# Reading a basic patch: worked problems on a PIN domain nuclease

One lysine on this target has three acidic side chains of the starting binder gathered around it, and it sets the tone for a site crowded with positive charge. The target is a bacterial PIN domain nuclease, and the sequence shown may be one domain of a larger protein.

Target sequence: MPQKRLGKYMPQKLKVYLDTSVPNAYFDQKDKTRKQITRDFWLKIRRSQIFISDLVIKEISATNNKKLRNKLLRLVKEFKILSTVDRKITKLAKEYVRRKIIPAKYLEDAIHIGVATVNHIDVLVSWNFEHIVKLKTKKEVNTTNLSLGYDELEIIEPAVF

The binder is a 71-residue minibinder.

Starting design: SEIEKEVEKYIKELEKSEDPRVRNLAKMLRGLLKKARKDLEEDGEDDEEAREDFRTFLEYMLKILKIQIQQ

The lysine is Lys66. Binder Asp39 packs against it, while Glu42 and Asp43 form salt bridges with it. Nearby lie more target cations (Lys58, Arg69, Arg74, Lys77, Arg87) and a greasy strip that includes Ile57, Leu73, Ile81 and Val85. The binder covers the site with two helices: helix 2, which carries Arg21 to Glu42, and helix 3, which carries Asp53 to Gln68.

Structures and outcomes alike are computed, not measured: each gain, loss or standstill below is a model's estimate, and whether any design really binds is unknown. Each design is compared with the reference, the best design so far, which at first is the starting design.

## Glu18Asp

Q: Glu18 sits in a binder loop, and the mutation shortens it while keeping its negative charge. How does the design compare with the reference?

A: Predicted affinity is essentially unchanged, and the reference stays. Neither Glu18 nor Asp18 holds a steady contact with the target. Elsewhere, binder Gln68 gains a hydrogen bond to target Ser83. A swap of like for like away from the target would be expected to matter little.

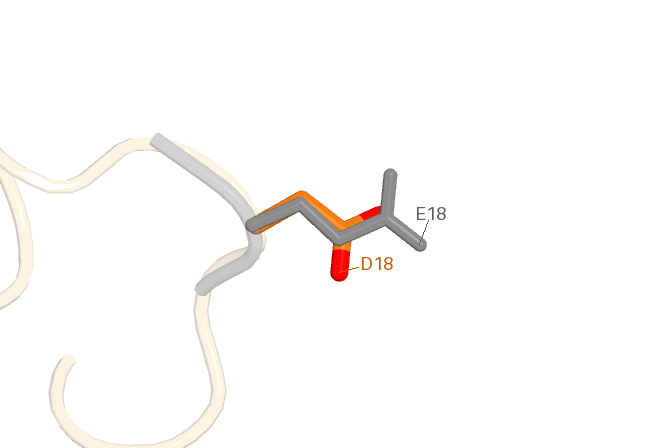
Close-up of Glu18Asp, old side chain gray and new one orange; no target residue, which would be blue, is close enough to be drawn. Only one of the repeated predictions is pictured each time, with dashes for its possible hydrogen bonds; the description keeps to bonds found in a majority of the models.

## Lys63Glu

Q: Lys63 is on helix 3, and this mutation reverses its charge. What happens to predicted affinity?

A: It shows no clear change, so the reference stays. Lys63 has only slight contact with target Lys77 and Ile81; Glu63 packs against Ile81. An acid might be expected to suit a basic site, but no salt bridge with Lys77 appears, which may be why the reversal brings no benefit.

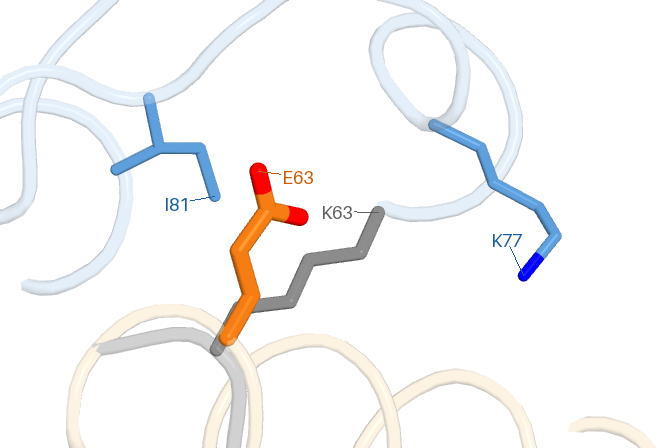
Close-up of Lys63Glu with target residues Lys77 and Ile81.

## Leu32Ile, Asp53Met and Gln71Met

Q: Three mutations arrive together: Leu32Ile on helix 2, Asp53Met on helix 3 and Gln71Met in the tail. Where does the design land?

A: It is predicted to bind about as well as the reference, which stays. Ile32 packs on target Ser61, as Leu32 does. Asp53 hydrogen-bonds to Asn70 and pairs with Arg74; Met53 keeps only the packing on Asn70. Met71 now packs on Asp86, and binder Phe57 gains packing on Leu73. These new contacts may offset the lost polar ones, though the design cannot separate the three effects.

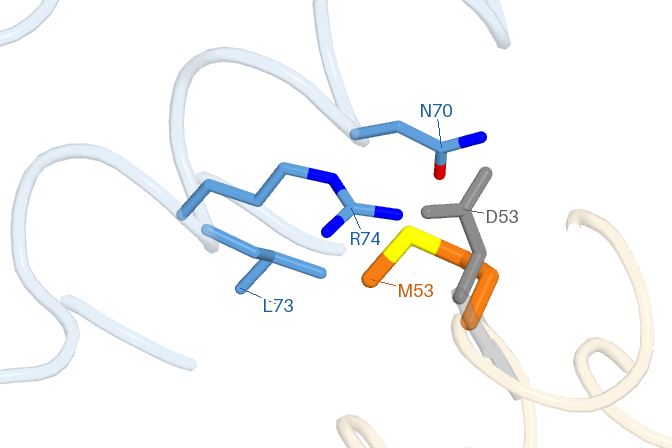
Close-up of Asp53Met with target residues Asn70, Leu73 and Arg74.

## Arg21Glu, Asp53Val and Tyr60Trp

Q: Arg21 on helix 2 becomes an acid, while on helix 3 Asp53 becomes valine and Tyr60 becomes a larger aromatic. Does the combination shift the prediction?

A: Not clearly; it ranks level with the reference, which is kept. Arg21 packs on target Arg87 despite their like charges, whereas Glu21 hydrogen-bonds to Thr90. Val53 still packs on Asn70 but loses the salt bridge with Arg74. Trp60 keeps Tyr60's greasy contacts and adds Ile52, yet of the hydrogen bonds to the backbone of Leu73, Val76 and Lys77 only the first remains. Gains and losses plausibly balance, with no way to assign shares.

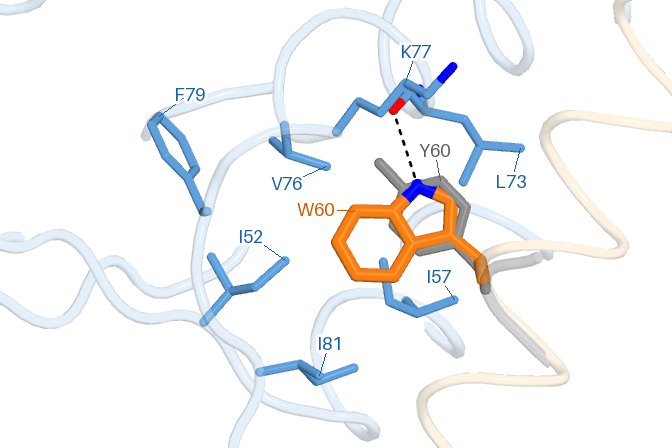
Close-up of Tyr60Trp with target residues Ile52, Ile57, Leu73, Val76, Lys77, Phe79 and Ile81.

## Leu25Tyr, Met28Ile and Asp39Phe

Q: All three mutations are on helix 2. Two exchange one greasy or partly greasy side chain for another, and Asp39Phe removes a negative charge. How does the design fare?

A: It comes out behind in the prediction, and the reference stays. Tyr25 keeps Leu25's packing on Val85 and adds contacts with Asp54, including a hydrogen bond. Ile28 packs on Lys58, as Met28 does. Phe39 packs on Lys66 and Arg69 but gives up Asp39's salt bridge with Arg69. That lost charge pairing may contribute, but the three mutations are not tested apart.

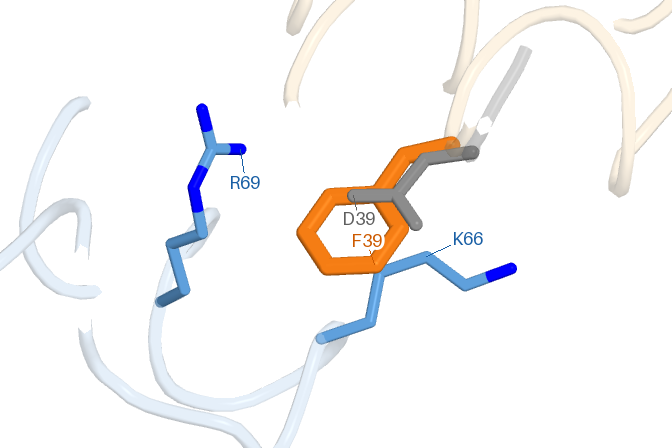
Close-up of Asp39Phe with target residues Lys66 and Arg69.

## Arg21Lys

Q: Arg21 returns, now alone, and is replaced by the other long, positively charged residue. Is the swap neutral?

A: No, this design is predicted to bind more weakly, so the reference is unchanged. Lys21 leaves Arg87 and instead packs on Thr90 and hydrogen-bonds to it. The new hydrogen bond evidently does not make up the difference in the model; the lost packing on Arg87 is a possible reason.

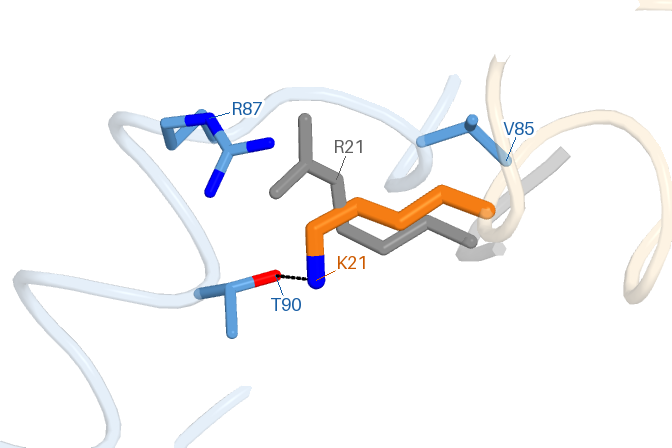
Close-up of Arg21Lys with target residues Val85, Arg87 and Thr90.

## Asp43Thr and Ile64Val

Q: Asp43, in the loop after helix 2, loses its charge, and Ile64 on helix 3 becomes slightly smaller. How large is the effect?

A: Large: predicted affinity decreases sharply, and the reference stays. In the reference, Asp43 forms a salt bridge with Lys66, and Ile64 packs on Asp54 and Ile57. For this design the model cannot place the binder with confidence, so the new contacts cannot be read. Losing an acid beside Lys66 is a plausible cause, but the pair does not show which mutation matters more.

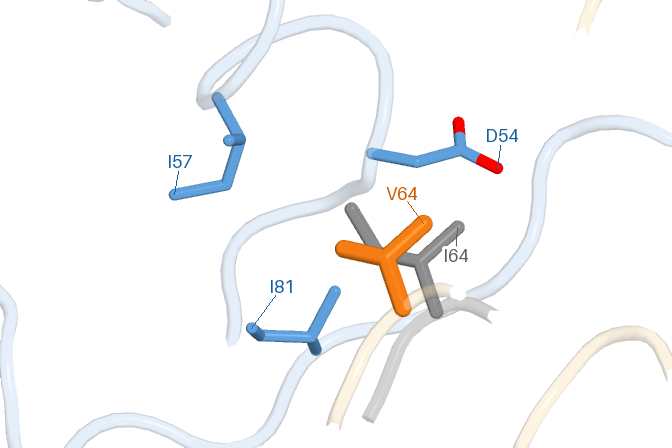
Close-up of Ile64Val with target residues Asp54, Ile57 and Ile81.

## Arg21Met

Q: Position 21 now receives a long side chain with no charge. What does the prediction say?

A: The design comes out ahead and becomes the new reference, carrying Met21 forward. Where Arg21 packed on Arg87 alone, Met21 packs on Val85, Asp86 and Arg87. Binder Asp19 also gains a salt bridge with Arg87. Removing a positive charge from beside Arg87 while keeping a long side chain probably helps.

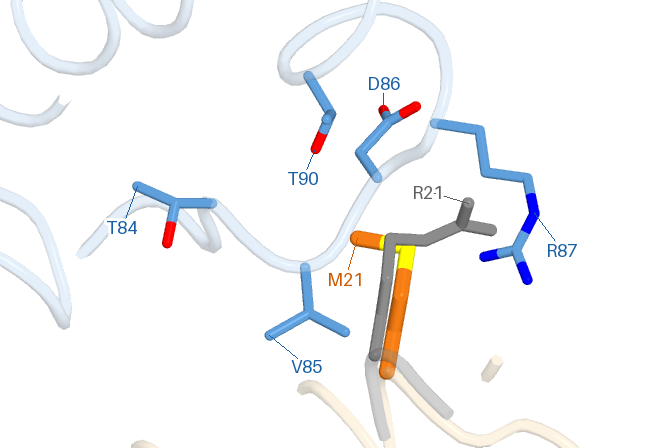
Close-up of Arg21Met with target residues Thr84, Val85, Asp86, Arg87 and Thr90.

## Lys35Gln, Thr56Val and Lys63Arg

Q: Lys35 on helix 2 loses its charge; on helix 3, Thr56 becomes greasy and Lys63 becomes arginine. Where does this design rank?

A: Predicted affinity increases, and all three mutations join the reference. Lys35 hydrogen-bonds to the backbone of Ser61 but sits near the like charge of Arg69; Gln35 has no steady contact here. Val56 makes only slight contact with Arg74, where Thr56 had none. Arg63 keeps Lys63's hydrogen bond to the backbone of Lys77 and packing on Ile81, and adds a hydrogen bond to the backbone of Phe79. Less charge repulsion at position 35 may help too, but the credit cannot be divided.

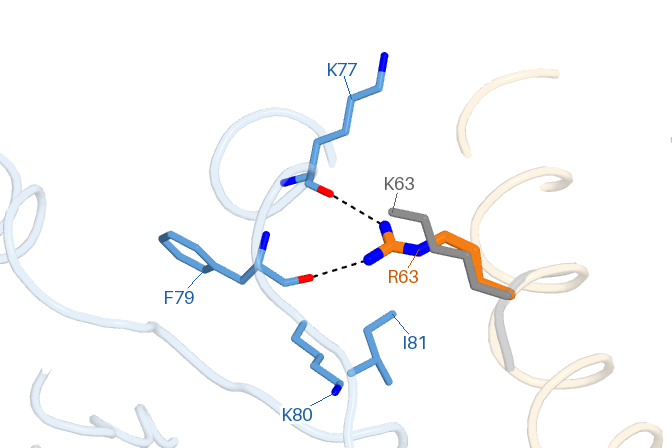
Close-up of Lys63Arg with target residues Lys77, Phe79, Lys80 and Ile81.

## Met21Ala and Leu32Ile

Q: Met21 is cut back to alanine, and Leu32Ile reappears, both on helix 2. Does the reference hold its place?

A: It does; the new design is predicted to bind more weakly. Ala21 makes only slight contact with Val85, losing the packing on Asp86 and Arg87. Ile32 still packs on Ser61, and Phe57 gains packing on Arg69. The small size of alanine is the likelier explanation, though the pairing leaves some doubt.

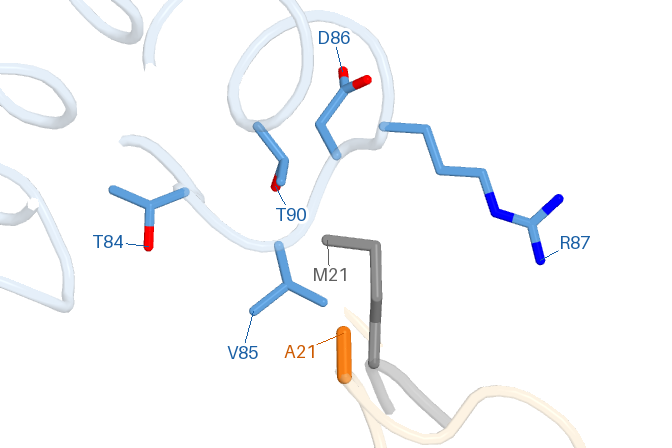
Close-up of Met21Ala with target residues Thr84, Val85, Asp86, Arg87 and Thr90.

## Leu25Phe, Arg63Gln and Gln68Phe

Q: Two positions gain an aromatic ring, Leu25 on helix 2 and Gln68 on helix 3, while Arg63 on helix 3 loses its charge. What is the result?

A: The design falls behind in the prediction, leaving the reference in place. Phe25 and Phe68 both pack on Val85, just as the side chains they replace do. Gln63 keeps its packing on Ile81 but loses the hydrogen bonds to the backbone of Lys77 and Phe79. Met21 also loses Asp86, and Leu32 loses Ser61. Fewer polar contacts at position 63 may be part of the cause; the bundle does not isolate it.

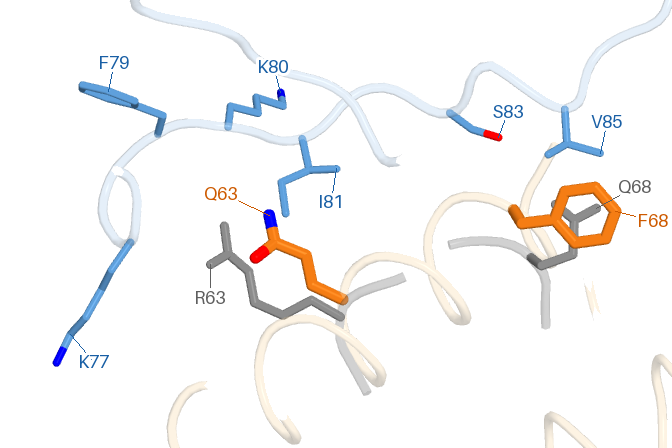
Close-up of Arg63Gln and Gln68Phe with target residues Lys77, Phe79, Lys80, Ile81, Ser83 and Val85.

## Met28Arg

Q: Met28, midway along helix 2, becomes a positively charged arginine. Does it gain or lose?

A: It loses: predicted affinity decreases, and the reference stays. Arg28 still packs on Lys58, as Met28 does, and forms a salt bridge with Asp54. It also places a like charge close to Lys58, and that repulsion may outweigh the new pairing.

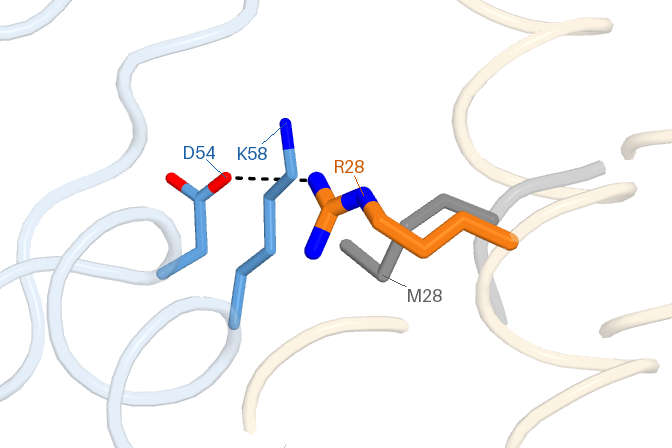
Close-up of Met28Arg with target residues Asp54 and Lys58.

## Glu52Asp

Q: Glu52, on helix 3, is exchanged for the shorter acid. Does so small a change register?

A: Yes, the design is predicted to bind more tightly, and Asp52 enters the reference. Glu52 has only slight contact with Arg74, whereas Asp52 forms a salt bridge with it. Phe57 also gains packing on Arg69. The new pairing of opposite charges is a reasonable explanation.

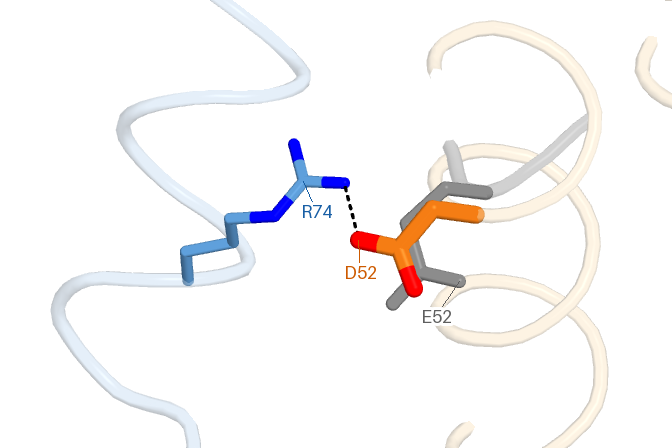
Close-up of Glu52Asp with target residue Arg74.

## Asp53Tyr and Gln71Tyr

Q: Two tyrosines come in, one replacing Asp53 on helix 3 and one replacing Gln71 in the tail. How does the design compare?

A: It comes out far behind in the prediction, so the reference stays. Tyr53 packs on Asn70 but loses Asp53's hydrogen bond to that residue and its salt bridge with Arg74. Tyr71 has no steady contact, where Gln71 had slight ones with Ser83 and Val85. Phe57 also loses its packing on Arg69 and Leu73. The missing charge at position 53 may weigh heavily, but two mutations are involved.

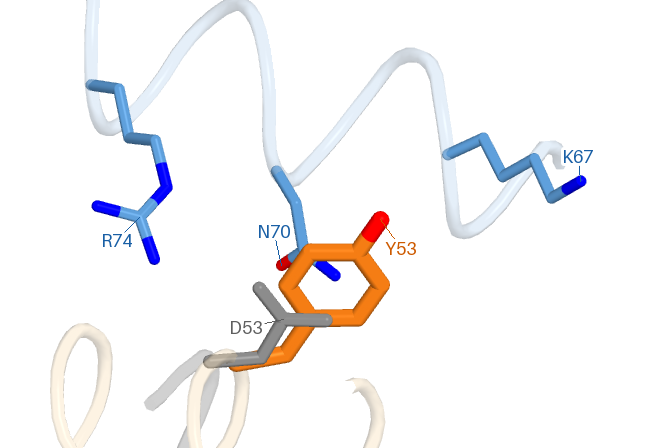
Close-up of Asp53Tyr with target residues Lys67, Asn70 and Arg74.

## Asp53Leu

Q: Asp53 is now mutated alone, to a greasy leucine. What does the single change show?

A: It is predicted to bind much more weakly, and the reference is retained. Leu53 packs on Asn70 and Arg74 but lacks the hydrogen bond and salt bridge of Asp53, and Phe57 loses Arg69. Lost charge pairing is a likely factor. It cannot be the whole story, since Met53 and Val53 lost the same pairing without a clear change, though in other company and on an earlier reference.

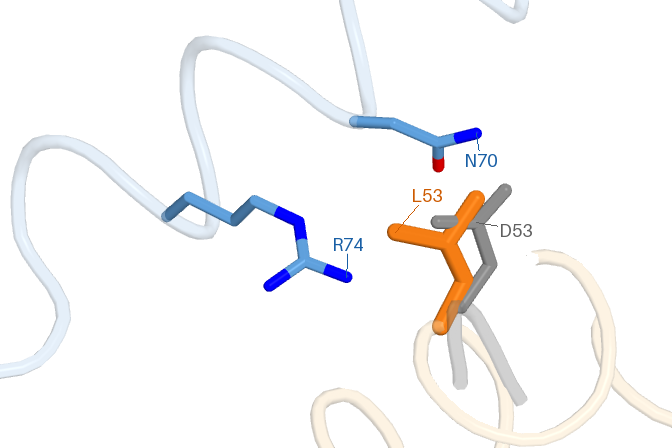
Close-up of Asp53Leu with target residues Asn70 and Arg74.

## Phe57Trp and Tyr60Ile

Q: On helix 3, Phe57 becomes a larger aromatic and Tyr60 loses its ring and hydroxyl. What does the pair do?

A: The design moves ahead in the prediction, and both mutations are carried forward. Trp57 keeps Phe57's packing on Ser61, Arg69 and Leu73 and adds a hydrogen bond to Asn70. Ile60 retains the packing on Ile57, Leu73, Lys77 and Ile81 but drops Tyr60's hydrogen bonds to the target backbone. Gln35 now hydrogen-bonds to the backbone of Ser61 and packs on Arg69, and Val56 packs on Lys77, while Ile67 loses Ile81. The added contacts may outweigh the lost ones; neither mutation can claim the gain alone.

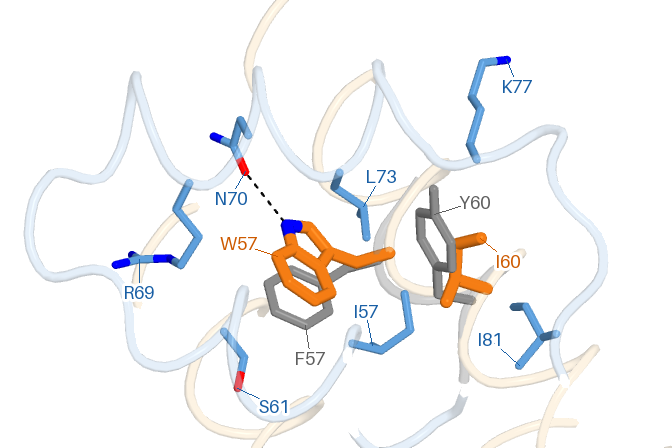
Close-up of Tyr60Ile and Phe57Trp with target residues Ile57, Ser61, Arg69, Asn70, Leu73, Lys77 and Ile81.

## The best design overall

This last reference is the best design overall, predicted to bind far more tightly than the starting design. It carries Arg21Met, Lys35Gln, Glu52Asp, Thr56Val, Phe57Trp, Tyr60Ile and Lys63Arg, and the model is confident of its interface.

Final design: SEIEKEVEKYIKELEKSEDPMVRNLAKMLRGLLKQARKDLEEDGEDDEEARDDFRVWLEIMLRILKIQIQQ

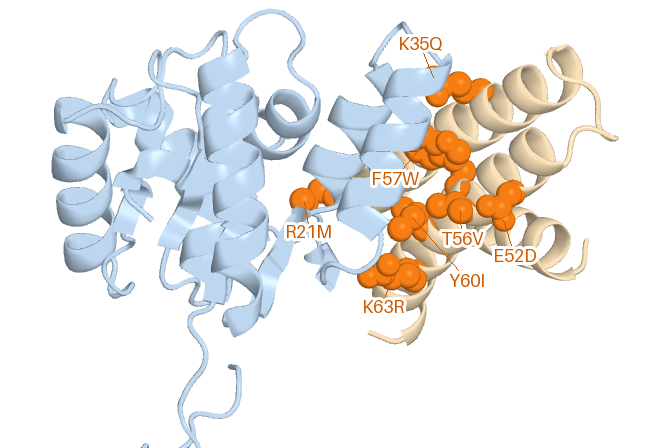
The whole final complex, target pale blue and binder pale orange, with the side chains that differ from the start as orange spheres.

## What this target wants from a binder

The predictions favor acids facing the target's cations. Asp39, Glu42 and Asp43 serve Lys66 and Arg69, while Asp52 and Asp53 serve Arg74. Asp52 has the clearest support, as a single mutation. Asp53 is best kept: leucine alone is costly, although methionine and valine passed without clear change in combinations.

Near Arg87, position 21 favors a long, uncharged side chain. Methionine does better than arginine, lysine does worse, and alanine appears too small, with some doubt because it came with another mutation. Position 28 likewise favors methionine over a positive charge beside Lys58.

Along the greasy strip, the final design uses Ile60 and Ile64 around Ile57, with Trp57 reaching Leu73 and Asn70. Arg63 packs on Ile81 and hydrogen-bonds to the nearby backbone. These choices are less certain, because each was tested only in company or, at position 63, alone only as glutamate, with no clear change.

What to avoid, on these predictions, is adding positive charge beside Lys58 or Arg87, or giving up Asp53 for greasy packing. Extra aromatic rings are no sure gain either: the designs that put them at positions 25, 39 and 68 all fell behind, though never as single mutations.